The target was an aldolase from Haematobacter, possibly a single domain of the protein, and the binder was a 94-residue minibinder.

Target sequence: MTMFADRERAFEAKFAHDAELKFRVEARRNKLIGLWAAEILGKTGPDAMAFAAEIVRADLLHGGDEDLVAHLVEQLSGGVAEGEIRIKLTEYAVQAGREVFDDLQ

Starting binder sequence: GSREAYEYRYDPETGTAQRILRGPDGRILTVQVVLVVDKEGILSVAIARREGDRIKLIFYPEENPPEEVVVESLEEIIEAMRRYREEVKERRRQ

Modelled complex:
């Protein structure tokens, strides 16, 4: 058994696991803020979920919280201040983290 | 931004977006997957990871326990997502 090969695979496994957890938390956070924004836009049912789902997909492909905030500022078209969007993003990040880690148990 | 050394793929037919994480030798470590069915308002989140000589694809439905499917290769992930999409649509009709 080679110690270097085992240690490299252990690092890769941990790196992948951490990235997977981060992704699950961010996807949940983005769904939550997307549904919040959809409600403000008067969307209901499948339309609200479609809006939130697009936020999740776009973040996966284009990444970055600044791009997400800018998109929501544009979509909400002056109905919500950027500062409020950032507060919601922080609140939903905390909630998403709790929900994902609670599901692990 | 936070666009690190990821490979991105989007299949508009299935509504599947993928972000692929590779190690230094180019070997795929994990695939992060989002499935969106626009007209149905469906969102599914999945992760594919290598387990031994097979790949485990794990779906995280909103109000159901995680569901797992084993695939033999990365090429099979798209077909697995296509099948999962149809199963989700069928469950909503019932």
């Amino acid at each position: 058994m080679t110690m270097f090969a085992d240690r490299e695979r252990a690092f890769e496994a941990k790196f992948a696991h951490d990235a997977e957890l981060k992704f699950r938390v961010e996807a949940r956070r983005n769904k939550l803020i997307g549904l919040w924004a959809a409600e403000i836009l008067g969307k209901t049912g499948p339309d609200a979920m479609a809006f939130a789902a697009e936020i999740v997909r776009a973040d996966l492909l284009h990444g970055g919280d600044e791009d997400l905030v800018a998109h929501l500022v544009e979509q909400l078209s002056g109905g919500v201040a950027e500062g409020e969007i950032r507060i919601k993003l922080t609140e939903y990040a905390v909630q998403a983290g709790r929900e994902v880690f609670d599901d692990l148990q | 931004g936070s666009r690190e050394a990821y490979e991105y793929r989007y299949d508009p037919e299935t509504g599947t977006a993928q972000r692929i994480l590779r190690g230094p030798d180019g070997r795929i470590l994990t695939v992060q997957v989002v499935l969106v069915v626009d007209k149905e308002g469906i969102l599914s989140v999945a992760i594919a990871r290598r387990e031994g000589d097979r790949i485990k694809l794990i779906f995280y439905p909103e109000e159901n326990p995680p569901e797992e499917v084993v695939v033999e290769s990365l090429e099979e992930i798209i077909e697995a997502m296509r099948r999962y999409r149809e199963e989700v649509k069928e469950r909503r009709r019932q």

The target site was largely helical. It combined nonpolar residues, including Phe15, Phe23, Val56, Leu60 and Leu61, with charged ones such as Glu12, Glu20, Lys31 and Arg57. The binder met it with β-strands and loops. All structures and binding outcomes here came from computation, and none was measured. Each design was made by editing the working design, the best binder up to that point, and was compared with it.

## Design 1: position 29

Changing leucine 29 to alanine, in the binder's third strand, was disfavored by the calculation. Leucine had packed against target Glu12, whereas alanine made no lasting contact. Neighboring binder Thr30 also lost its hydrogen bond and packing with target Glu20, suggesting that the longer side chain helped seat this stretch of strand.

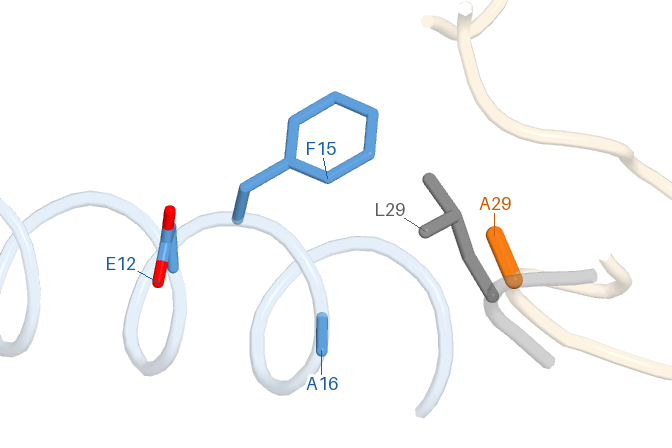
Leucine 29 to alanine near target Glu12, Phe15 and Ala16, with the old side chain in gray, the new in orange and target residues in blue. Here and below, any dashes link polar atoms that lie close in one sampled model; the text follows the consensus of the predictions, so the two can differ.

## Design 2: position 43

The calculation was indifferent to leucine 43 to tyrosine, in the fourth strand. Both side chains packed on target Ala53 and Val56, and tyrosine traded contact with target Lys31 for Met49. The position appeared to have room for a ring without profiting from it, and leucine was retained.

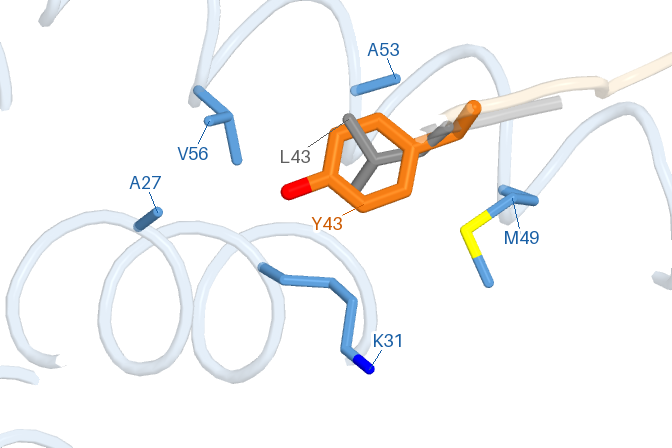
Leucine 43 to tyrosine among target Ala27, Lys31, Met49, Ala53 and Val56.

## Design 3: position 18

Glutamine 18 to asparagine, in the second strand, was disfavored. Glutamine had only grazed target Leu60 and Leu61, and the shorter amide grazed Leu60 alone. So marginal a difference did not readily explain the result.

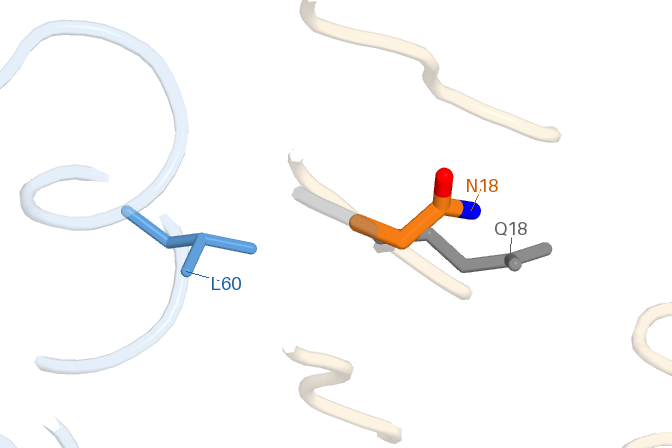
Glutamine 18 to asparagine beside target Leu60.

## Design 4: position 30

With threonine 30 to serine, in the third strand, the design was disfavored. Serine kept the hydrogen bond and packing with target Glu20 but lost contact with target Ala16. Farther off, binder Val36 left target Ala53, while binder Glu40 gained packing on target Pro46. Threonine's methyl group probably supplied useful nonpolar contact, and its branched shape also suits a strand.

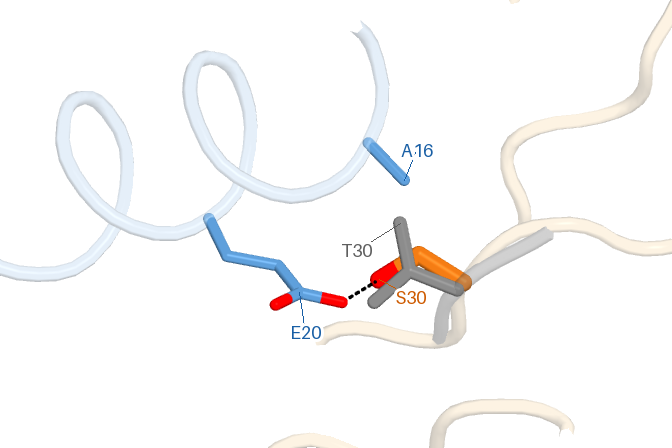
Threonine 30 to serine with target Ala16 and Glu20.

## Design 5: positions 3, 19 and 34

This design combined arginine 3 to histidine, arginine 19 to methionine and valine 34 to leucine, and the calculation strongly disfavored it. No reliable bound arrangement emerged. Previously, binder Arg3 had hydrogen-bonded from a loop to the backbone of target Leu61, and binder Arg19, in the second strand, had lain against target Leu60. Binder Val34, in the third strand, had nestled among target Phe23, Val56, Arg57 and Leu60. Leucine may have crowded that space, but no single edit could be blamed.

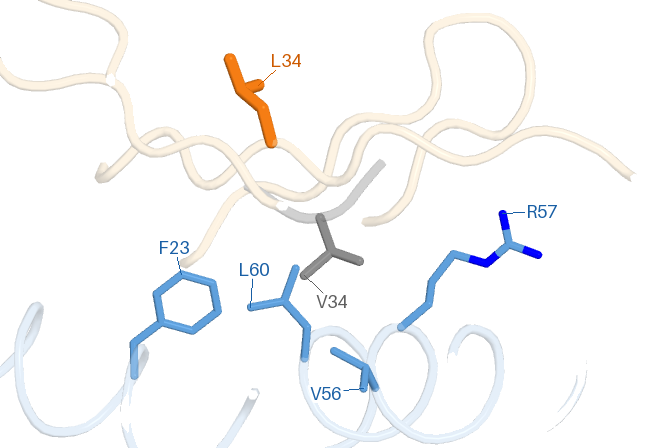
Valine 34 to leucine, overlaid on the earlier design's pose, with target Phe23, Val56, Arg57 and Leu60.

## Design 6: position 47

The calculation disfavored isoleucine 47 to tryptophan, in the fourth strand. Isoleucine had packed on target Glu20, Phe23 and Arg24, and the indole gave up Arg24 while reaching Ala16 and Ala19. New contacts formed elsewhere, including a salt bridge from binder Arg50 to target Glu12, but binder Thr30 lost its hydrogen bond to target Glu20. The bulky ring seemed to disturb the neighboring fit more than it added.

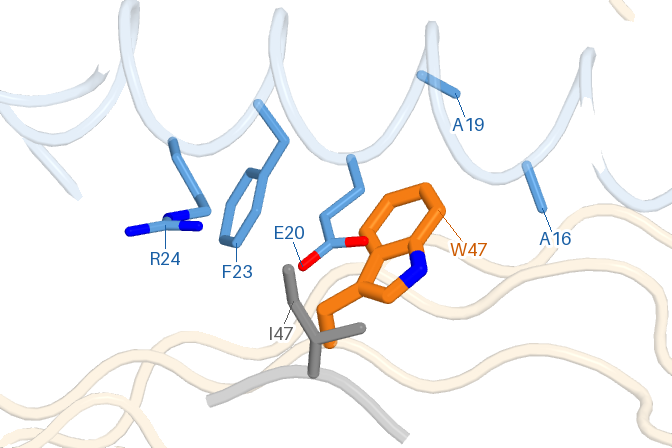
Isoleucine 47 to tryptophan with target Ala16, Ala19, Glu20, Phe23 and Arg24.

## Design 7: position 28

Isoleucine 28 to valine, in a binder loop, was favored by the calculation and entered the working design. Neither side chain made steady contact with the target, and the only change seen was the loss of a salt bridge between binder Glu62 and target Arg28. The contacts therefore left the gain unexplained.

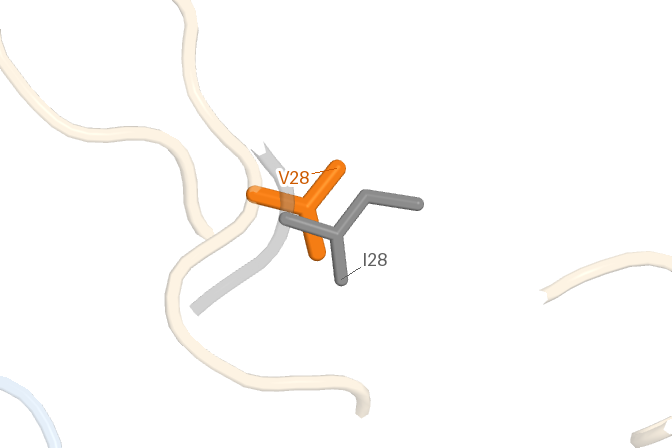
Isoleucine 28 to valine, with no target residue near enough to be shown.

## Design 8: position 38

The calculation favored aspartate 38 to glutamate, another loop edit, and it was carried forward. Both acids formed a salt bridge with target Arg57 while lying near the like charge of target Glu54. The extra methylene may have let the carboxylate balance attraction and repulsion better, although the contacts themselves were unchanged.

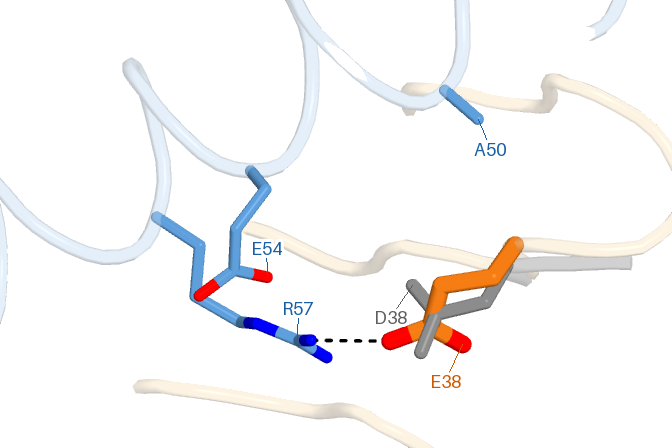
Aspartate 38 to glutamate near target Ala50, Glu54 and Arg57.

## Design 9: position 36

Replacing valine 36 with phenylalanine, in the third strand, gave a disfavored design. Valine had packed on target Ala53 and Arg57, whereas the ring lay against Met49, Ala50 and Ala53. Target Arg57 also lost its salt bridge with binder Glu38 and its hydrogen bond to the backbone of binder Gly15. Gains elsewhere, including a salt bridge between binder Asp25 and target Arg9, apparently did not offset the disruption around Arg57.

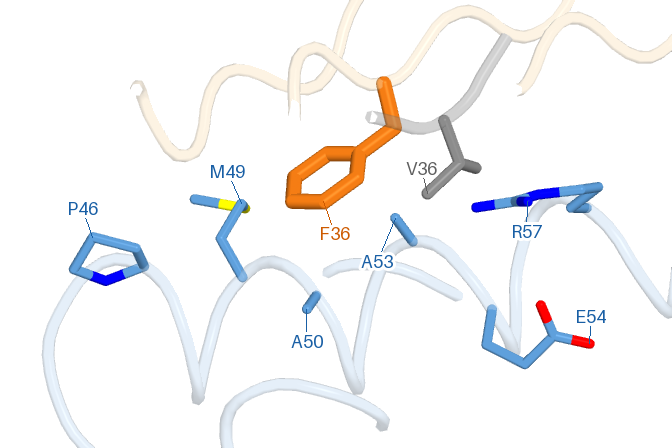
Valine 36 to phenylalanine with target Pro46, Met49, Ala50, Ala53, Glu54 and Arg57.

## Design 10: position 33

Valine 33 to phenylalanine, also in the third strand, was disfavored by the calculation. Valine had only skimmed target Phe23, and phenylalanine skimmed Phe23 and Leu60 without packing firmly. These contacts offered no explanation, and the cost may have arisen within the binder's own fold.

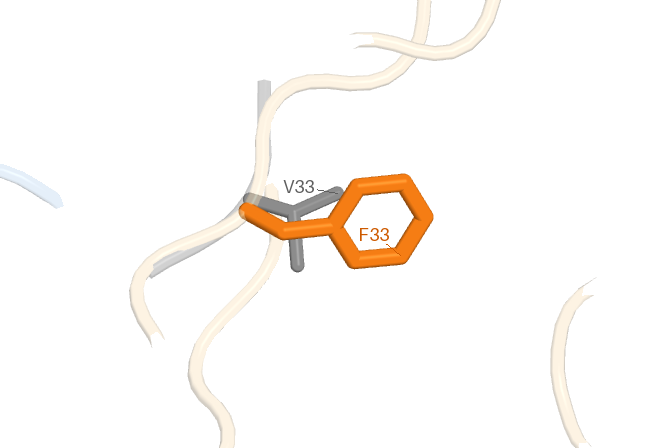
Valine 33 to phenylalanine, with no target residue within drawing range.

## Design 11: position 3

Arginine 3 to serine was neither favored nor disfavored. From its loop near the binder's amino terminus, arginine had hydrogen-bonded to the backbone of target Leu61 and packed on target His62. Serine did neither, so these contacts appeared dispensable. The working design kept arginine.

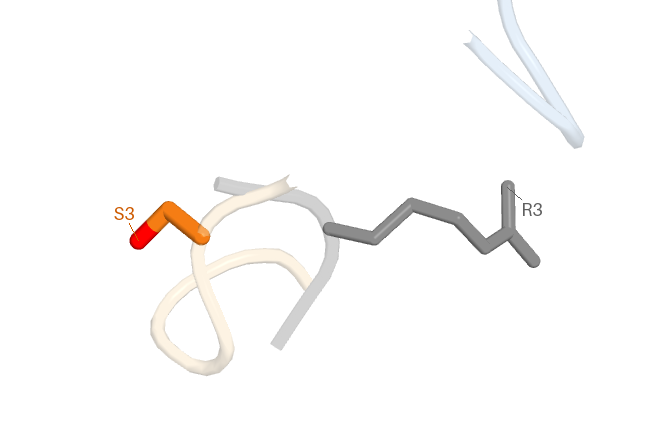
Arginine 3 to serine, with the old binder overlaid on the new pose and no target residue close enough to show.

## Design 12: positions 19, 27 and 36

Together, arginine 19 to glutamate, arginine 27 to glutamate and valine 36 to alanine were strongly disfavored, and the binder could not be placed with confidence. Binder Arg19 had packed on target Leu60, binder Arg27 had sat in a loop near the like charge of target Arg9, and binder Val36 had covered target Ala53 and Arg57. An acid at position 19 might have been repelled by nearby target Glu26 and Asp59, and alanine offered less packing surface, but these effects were not separated.

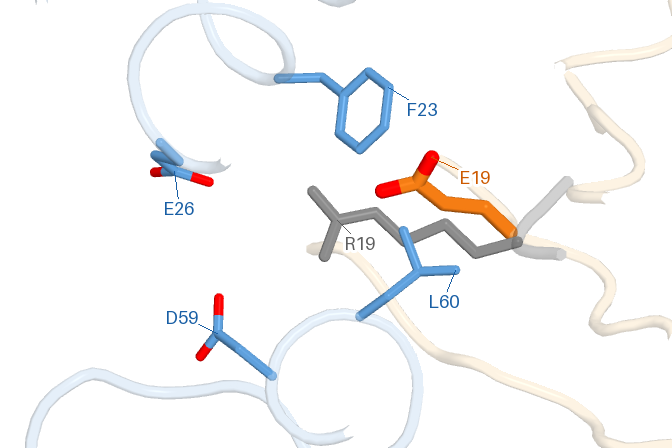
Arginine 19 to glutamate, overlaid on the earlier design's pose, with target Phe23, Glu26, Asp59 and Leu60.

## Design 13: positions 10, 32 and 34

Tyrosine 10 to leucine, glutamine 32 to aspartate and valine 34 to alanine made a combination that the calculation strongly disfavored. In the first strand, binder Leu10 kept tyrosine's contact with target Leu61 but not with Arg57. In the third, binder Asp32 still packed on target Phe23 but lacked the hydrogen bond to the backbone of target Ala19. Binder Ala34 lost target Phe23 and only brushed Val56, Arg57 and Leu60. The bonds from binder Thr30 to target Glu20 and from binder Glu38 to target Arg57 also disappeared. Each edit shortened a contacting side chain, so the penalty may have been shared.

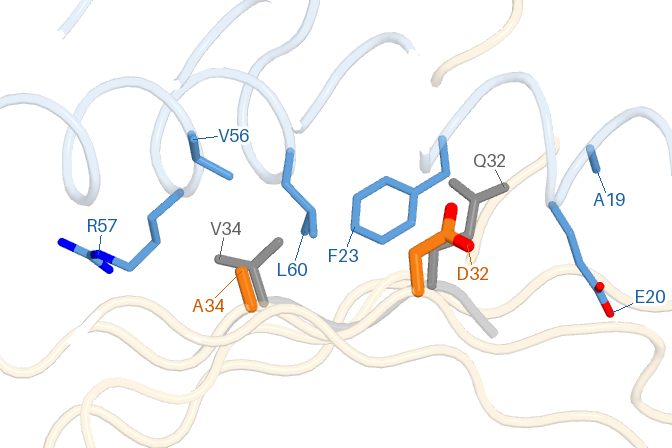
Valine 34 to alanine and glutamine 32 to aspartate, with target Ala19, Glu20, Phe23, Val56, Arg57 and Leu60.

## Design 14: positions 19, 29 and 40

The set of arginine 19 to methionine, leucine 29 to phenylalanine and glutamate 40 to lysine was heavily disfavored, yielding no dependable model of the complex. Beforehand, binder Arg19 had rested on target Leu60 and binder Leu29 on target Glu12 and Phe15, while binder Glu40, in a loop, had scarcely reached target Pro46. As in designs 5 and 12, position 19 lost its positive charge, a suggestive pattern, although that change was never made alone.

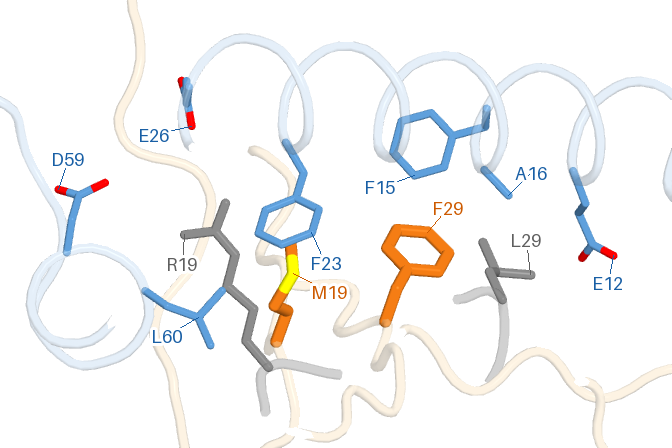
Arginine 19 to methionine and leucine 29 to phenylalanine, overlaid on the earlier design's pose, with target Glu12, Phe15, Ala16, Phe23, Glu26, Asp59 and Leu60.

## Design 15: position 58

For isoleucine 58 to threonine, in the fifth strand, the calculation showed no preference. Neither residue held a contact with the target, and threonine preserved the branched shape that suits a strand. The edit was not adopted.

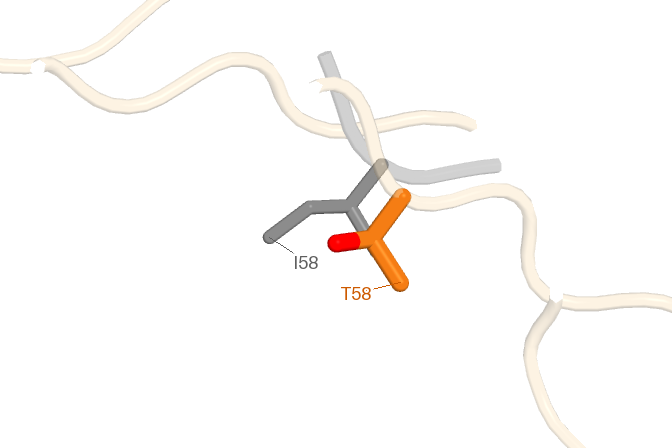
Isoleucine 58 to threonine, with no target residue close enough to appear.

## Design 16: positions 8, 19 and 21

Together, tyrosine 8 to lysine, arginine 19 to lysine and leucine 21 to isoleucine were favored, and all entered the working design. In the first strand, binder Lys8 preserved tyrosine's packing on target Leu61 and added a hydrogen bond to its backbone, while binder Arg3 lost its own bond there. In the second, binder Lys19 kept both the positive charge and the packing on target Leu60, and binder Ile21 met target Phe15 more lightly than leucine had. Binder Glu4 gained packing on that phenylalanine, and binder Asp25 formed a salt bridge with target Arg9. Lysine's nonpolar stem and hydrogen-bonding tip plausibly suited this helix end, but no edit could be credited individually.

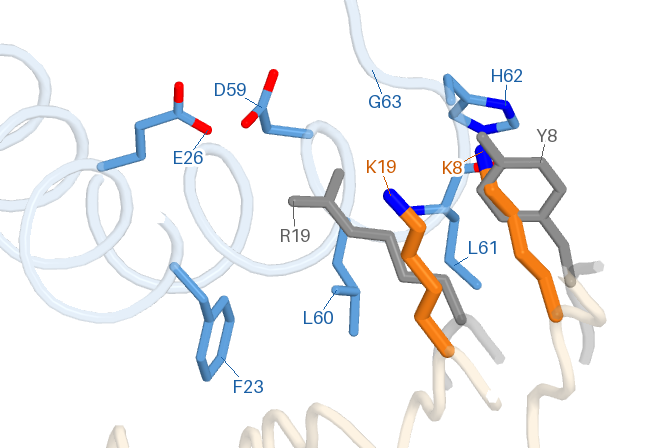
Tyrosine 8 to lysine and arginine 19 to lysine, with target Phe23, Glu26, Asp59, Leu60, Leu61, His62 and Gly63.

## Design 17: position 32

Glutamine 32 to glutamate was strongly disfavored by the calculation. Glutamate packed on target Phe23 and Leu60 but lost the hydrogen bond to the backbone of target Ala19. The contacts of binder Glu4 with target Phe15 and of binder Asp25 with target Arg9 also vanished. Like aspartate in design 13, glutamate could not donate a hydrogen bond to a backbone carbonyl, and it probably paid a further price for placing charge against nonpolar surface.

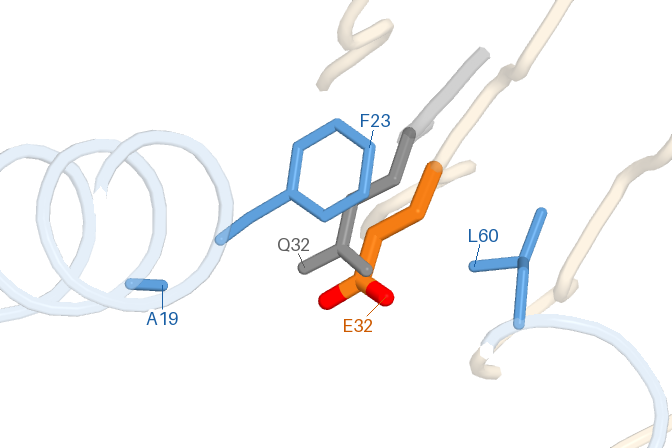
Glutamine 32 to glutamate with target Ala19, Phe23 and Leu60.

## The final design

Design 16 was the best overall, carrying Lys8, Lys19, Ile21, Val28 and Glu38 as its changes from the starting binder. The calculation strongly favored it over the start and predicted its interface with confidence.

Final binder sequence: GSREAYEKRYDPETGTAQKIIRGPDGRVLTVQVVLVVEKEGILSVAIARREGDRIKLIFYPEENPPEEVVVESLEEIIEAMRRYREEVKERRRQ

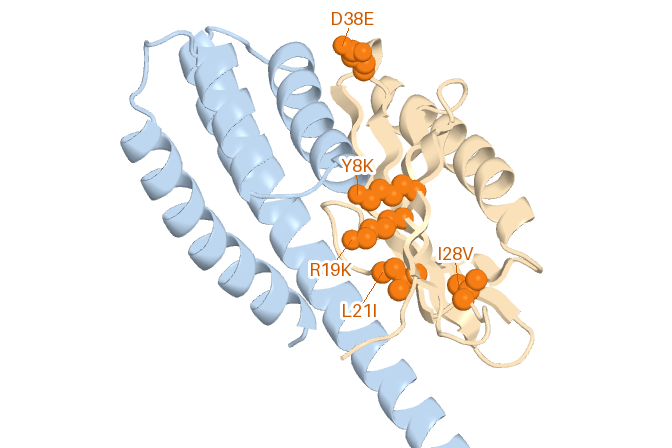
The final complex, with the target in pale blue, the binder in pale orange and side chains that differ from the start as orange spheres.

## What the predictions favored

The predictions favored compact nonpolar side chains on the binder strands facing the target helices. Binder Val34 sat among target Phe23, Val56, Arg57 and Leu60, binder Val36 lay on Ala53 and Arg57, and binder Val45 and Ile47 met Phe23. Binder Leu29 needed more reach than alanine offered to cover target Glu12 and Phe15. Large rings were disfavored at binder positions 33, 36 and 47, and tyrosine was merely tolerated at 43.

Among polar residues, the clearest preference was for a neutral hydrogen-bond donor, glutamine, at binder position 32, facing the backbone of target Ala19. An acid there was the single edit most to be avoided. Threonine was preferred to serine at position 30, where it both bonded to target Glu20 and packed on Ala16, and glutamine was preferred to asparagine at 18.

Near the end of the target helix bearing Arg57, Leu60 and Leu61, the predictions favored glutamate over aspartate at binder position 38 and a design that held Tyr10 alongside lysines at 8 and 19. The case for positive charge at 19 rested only on combined edits. Added contacts alone did not improve predicted binding, and the favored designs made modest changes around the edges while leaving the central packing and hydrogen bonds intact.